Side-chain changes in a minibinder against 2-hydroxychromene-2-carboxylate isomerase

The target is this isomerase from Pseudomonadota: MTEKKIVVDYYFDYCCPWTYLSFKRLIQTTTRTASAINWKPILIADIKEDIGKKNESQALCASEINYKKKDLQDWANYCGLKIITRNDAPKEISIKALCGAFFAIEANKIADYSALVFDAYFAGLKDIANNDTLIEIATKLELDLKGFQSAIDSAQNMDQLKENTTELLERGGFGSPTMFVGNDMYFGNDRMPLVEFSIGAASGKILVMPGQHGT

The starting binder has 66 residues: MSEVYEYLSTFDYDVVETQGYSFELLLDLAALQKNGLIFDPEARAEVRAELEEDWEDILEAWREAQ

The site centers on the target helix running from Lys24 to Arg32 and the loop and strand that follow. Nearby are Asn108 to Asp112 and Asn77 to Gly80. All structures and binding outcomes here are computed, with nothing measured. Each mutant is made from the best design so far, called the reference, and compared with it.

The first substitution is Leu32 to Gln in binder helix 3, where the leucine only grazes target Lys24 and Cys79. Predicted affinity is higher, and this becomes the reference. Gln32 hydrogen bonds to the backbone of Cys79, so an amide probably suits this spot better than a hydrocarbon with little to rest on.

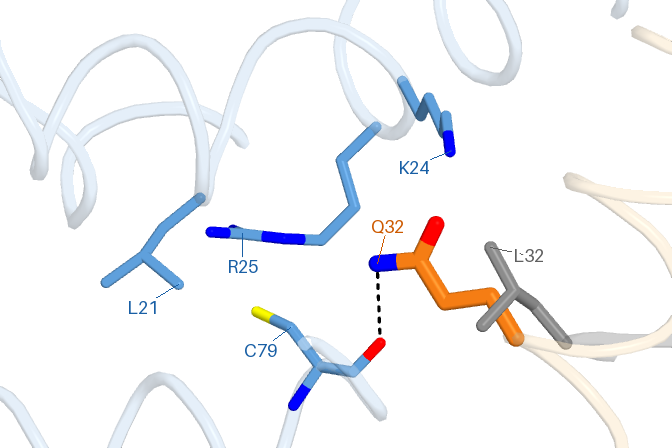
Leu32 to Gln near target Lys24 and Cys79, with the old side chain gray, the new one orange and target residues blue. In every panel, a dashed line is a polar contact in that particular model; the text counts only contacts that most of the models share.

In the same helix, binder Leu29, which lies against target Lys24, goes to Val. The mutant is predicted to bind more weakly and is dropped. Valine touches both Lys24 and target Gln28, so lost contact is not the explanation. Its branched beta carbon is less favorable in a helix, which may be the cost.

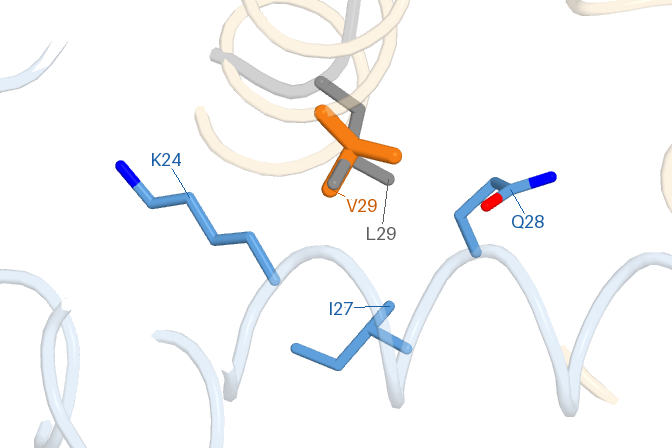
Leu29 to Val, with target Lys24, Ile27 and Gln28.

Next, binder Gln32 returns to Leu and loop residue Phe39 goes to Asn. The glutamine bonds to target Cys79, and the ring rests on target Gly80. Predicted affinity is lower. Leu32 only skims the surface and Asn39 finds no lasting partner. The reversal alone could account for this, leaving the effect of Asn39 unknown.

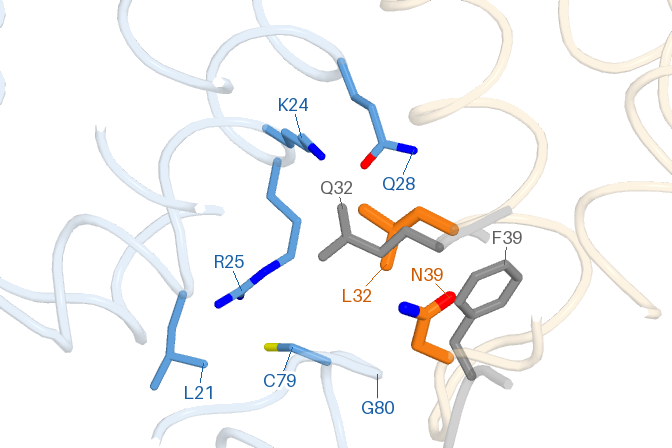
Gln32 to Leu and Phe39 to Asn, with target residues including Cys79 and Gly80.

Another mutant pairs Phe11 to Tyr with Val15 to Leu. Binder Phe11, in a loop, covers target Gln28, Thr31 and Arg32, while Val15 in helix 2 meets Thr31 and Ala34. The pair is predicted to bind much more weakly. Leu15 extends to target Ser35 and Ala36, but Tyr11 leaves Gln28, and binder Gln19 loses its hydrogen bond to the target Ile37 backbone. Either larger side chain could be displacing its neighbors.

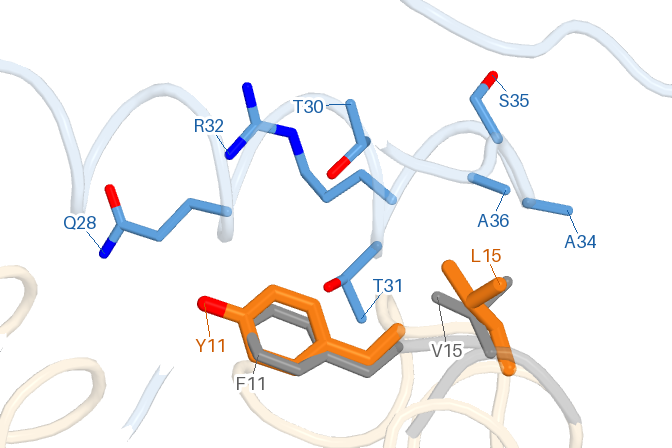
Phe11 to Tyr and Val15 to Leu, along target residues from Gln28 to Ala36.

Leu51 to Ser changes a residue in binder helix 4 with no steady hold on the target. Predicted affinity comes out lower. Serine makes no steady contact either, and binder Thr10 even gains a hydrogen bond to target Arg32. The contacts don't explain the loss, though the leucine may support the binder's own fold.

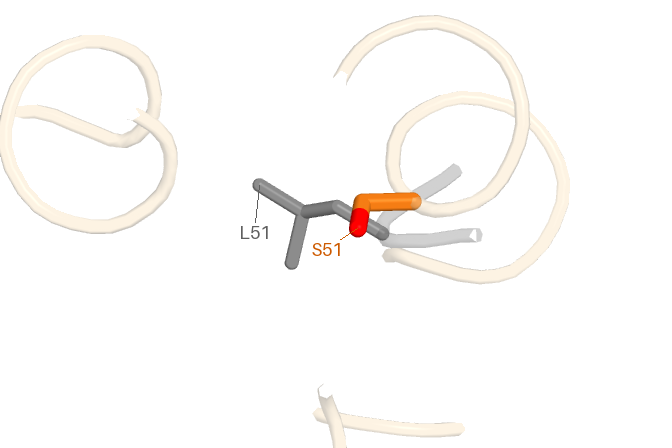
Leu51 to Ser, with no target residue near enough to draw.

Phe11 to Tyr now comes with Asp12 to Gln. Beside the Phe11 ring, binder Asp12 rests on target Ala34 and forms a main-chain hydrogen bond with the Thr31 backbone. Predicted affinity is far lower. Gln12 keeps those contacts and Tyr11 adds a hydrogen bond to target Gln28, but binder Tyr7 stops packing there. The added hydroxyl is a suspect, being common to both Tyr11 mutants, although neither isolates it.

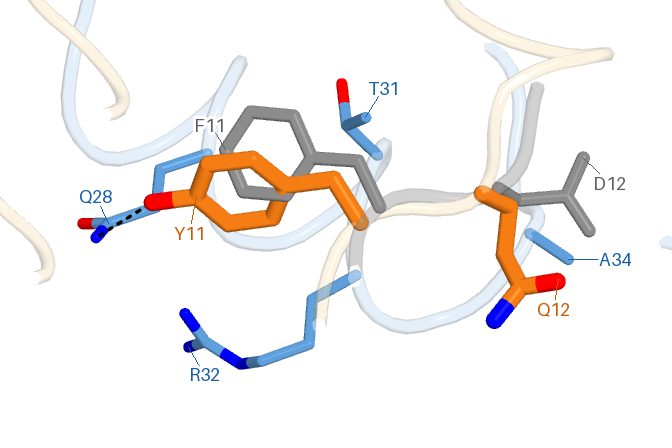
Phe11 to Tyr and Asp12 to Gln, with target Gln28, Thr31, Arg32 and Ala34.

Tyr7 in binder helix 1 both lies against target Gln28 and hydrogen bonds to it. With Tyr7 to Arg, the design is predicted to bind much more weakly. Arginine settles on no target residue. A flexible, charged chain apparently cannot replace the ring and hydroxyl, and nearby target Arg32 may repel it.

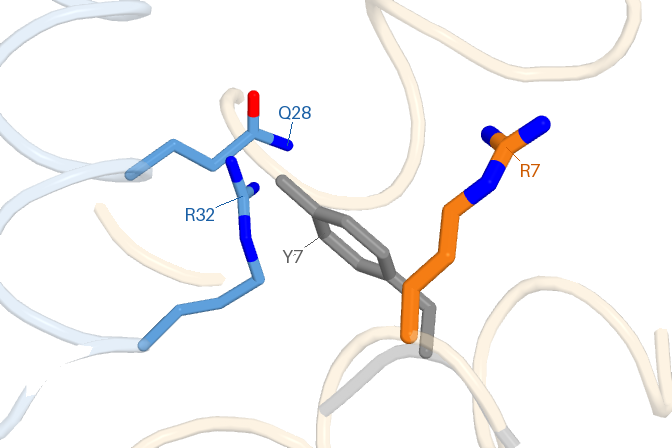
Tyr7 to Arg, with target Gln28 and Arg32.

The next mutant combines Phe11 to Gln with Leu37 to Phe. Binder Phe11 spans target Gln28, Thr31 and Arg32, whereas loop residue Leu37 only brushes target Asn77, Tyr78 and Gly80. Predicted affinity is much lower. Phe37 settles against target Tyr78 and Cys79, while Gln11 holds only Thr31, with a hydrogen bond. Losing the ring's broad coverage is a plausible cause, but the substitutions are not separated.

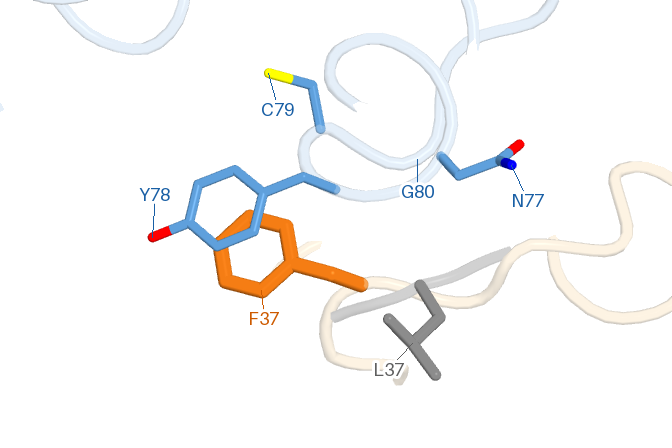
Leu37 to Phe, with target Asn77, Tyr78, Cys79 and Gly80.

Binder Ser22, in the loop before helix 3, hydrogen bonds to target Asp112 through both backbone and side chain. Ser22 to Leu gives far lower predicted affinity. No reliable bound arrangement emerges, so the new contacts are unknown. Presumably leucine removes the hydroxyl's bond and crowds a carboxylate with hydrocarbon.

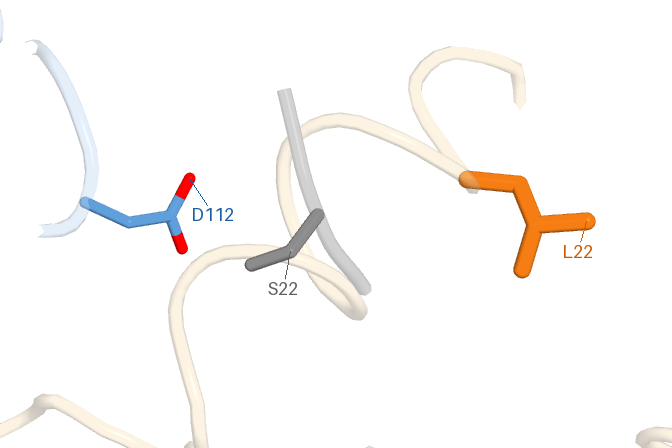
Ser22 to Leu beside target Asp112, with the mutant laid onto the reference's pose.

Asp12 to Ser is then paired with Val15 to Ile. Binder Asp12 bonds backbone to backbone with target Thr31 and touches Ala34, and Val15 sits on the same residues. This mutant is predicted to bind more tightly and becomes the reference, keeping Gln32. Ser12 preserves the aspartate's contacts, while Ile15 also reaches target Ser35 and Ala36. The wider packing may help, but Leu15 reaches as far in a mutant that fares poorly. Isoleucine's valine-like branching could matter, or the gain could come from Ser12.

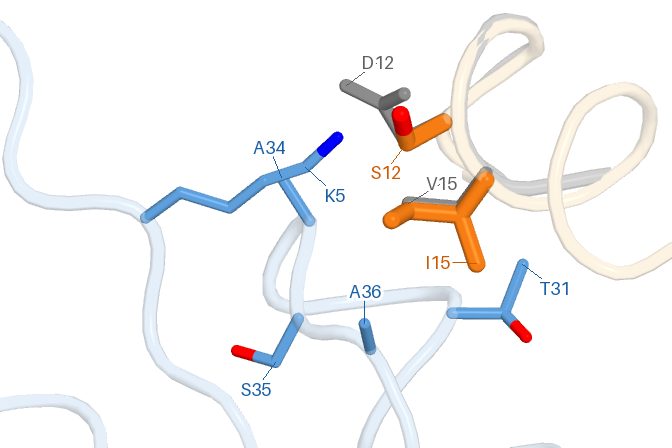
Asp12 to Ser and Val15 to Ile, with target Lys5, Thr31, Ala34, Ser35 and Ala36.

On this reference, two binder loop residues change, Tyr21 to Ile and Asn35 to Tyr. Tyr21 lies across target Ile27 and Ala111, and Asn35 has no regular target partner. Predicted affinity is lower. Ile21 keeps only Ile27, and Tyr35 stays unengaged. Binder Leu25 picks up Ala111, which seems not to make up for the missing ring.

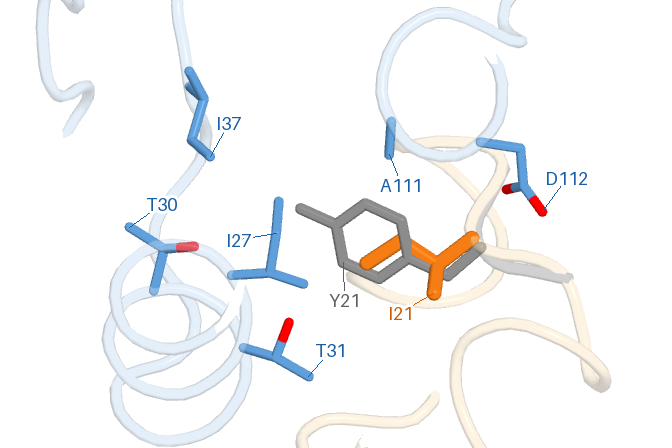
Tyr21 to Ile, with target residues including Ile27 and Ala111.

Leu29 to Val is tried in the new background, where the binder's leucine still leans on target Lys24. This time the design is predicted to bind much more weakly. Valine again touches Lys24 and Gln28, and binder Gln33 gains a hydrogen bond to target Gln28. As before, the contacts don't account for the drop.

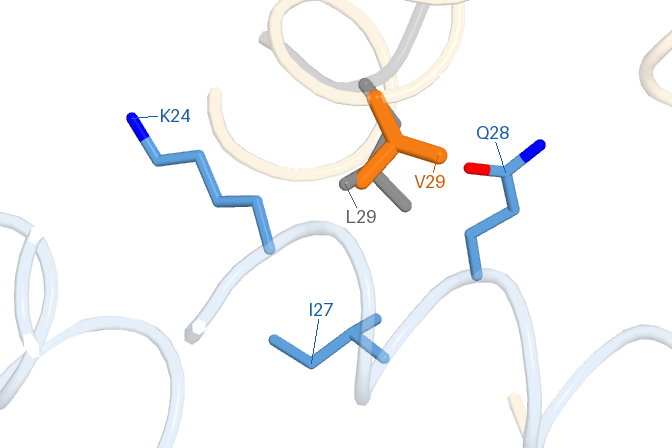
Leu29 to Val, shown against target Lys24, Ile27 and Gln28.

Leu29 to Val is also combined with Asn35 to Tyr, replacing the binder's leucine on target Lys24 and its unengaged asparagine. Predicted affinity is lower than the reference's. Val29 now meets target Ile27 and Gln28, and binder Gln19 trades its hold on Ala36 and Ile37 for a hydrogen bond to target Trp39. The loss is smaller than with Val29 alone, for no clear reason, since Tyr35 has no steady contact.

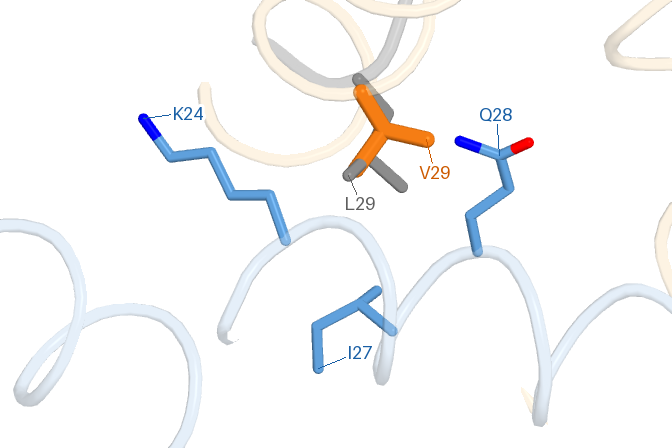
Leu29 to Val in the double mutant, with target Lys24, Ile27 and Gln28.

Tyr21 to Ile by itself replaces the binder ring that bridges target Ile27 and Ala111. The mutant is predicted to bind more weakly. Ile21 makes only glancing contact, and binder Gln19 comes off target Ala36. So this substitution is costly even without Tyr35, probably because isoleucine is too short to span the patch.

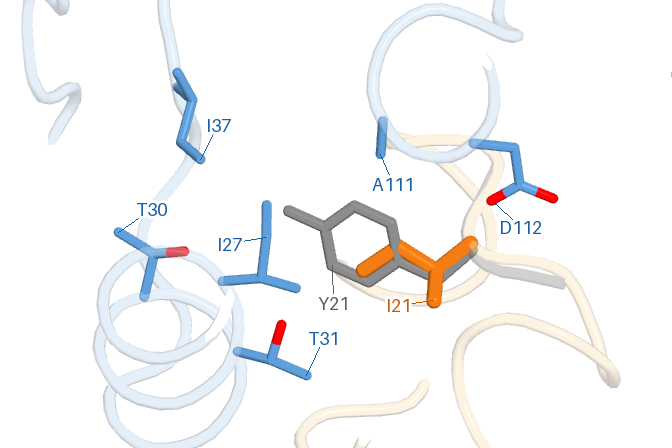
Tyr21 to Ile alone, with target residues including Ile27, Thr31, Ala111 and Asp112.

Phe11 to Gly strips away the binder side chain covering target Gln28, Thr31 and Arg32. Predicted affinity is far lower. Glycine scarcely reaches Thr31 and Arg32, and binder Tyr7 loses its hydrogen bond to Gln28. With no other substitution involved, this suggests the ring both supplies packing and steadies its neighbors, and glycine may also loosen the loop.

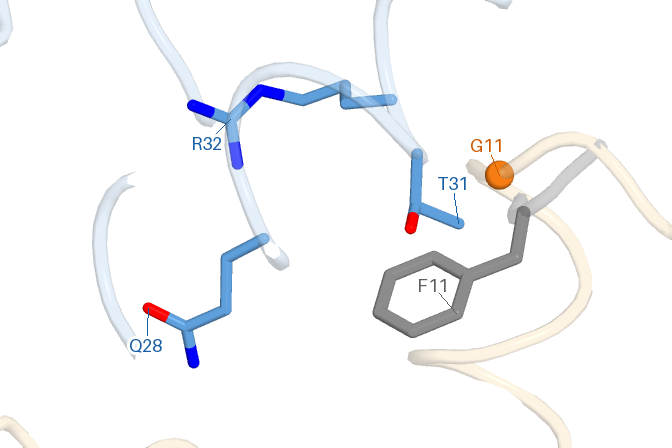
Phe11 to Gly, with target Gln28, Thr31 and Arg32.

The best design carries Asp12 to Ser, Val15 to Ile and Leu32 to Gln. It has a confidently modelled interface and is predicted to bind much more tightly than the start: MSEVYEYLSTFSYDIVETQGYSFELLLDLAAQQKNGLIFDPEARAEVRAELEEDWEDILEAWREAQ

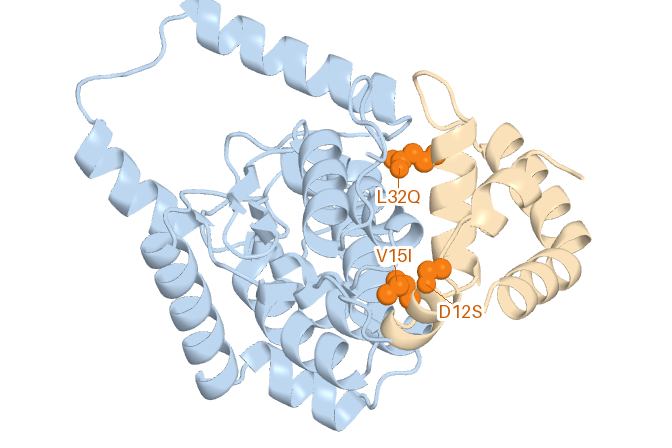
The whole final complex, with the target pale blue, the binder pale orange and the side chains that differ from the start as orange spheres.

For this target, the predictions favor aromatic rings on the central helix: binder Tyr7 on target Gln28, Phe11 across Gln28, Thr31 and Arg32, and Tyr21 between Ile27 and Ala111. They also favor well-placed polar groups, with a small hydroxyl at binder position 22 for target Asp112 and an amide at 32 for the Cys79 backbone. Binder Ser12 and Ile15 are favored as a pair along target Thr31 to Ala36, as is leucine at 29 against Lys24. The final model also has binder Gln19 bonded to the target Ile37 backbone, and salt bridges from binder Asp14 and Asp28 to target Lys5 and Lys24, though none of these positions is varied.

The predictions argue against arginine at binder position 7, glycine at 11, isoleucine at 21, leucine at 22, valine at 29 and serine at 51, even though that position is off the interface. Tyrosine and glutamine at 11 are doubtful too, but appear only alongside other substitutions. Extra contacts alone are a poor guide, since several mutants gain some and are still predicted to bind more weakly.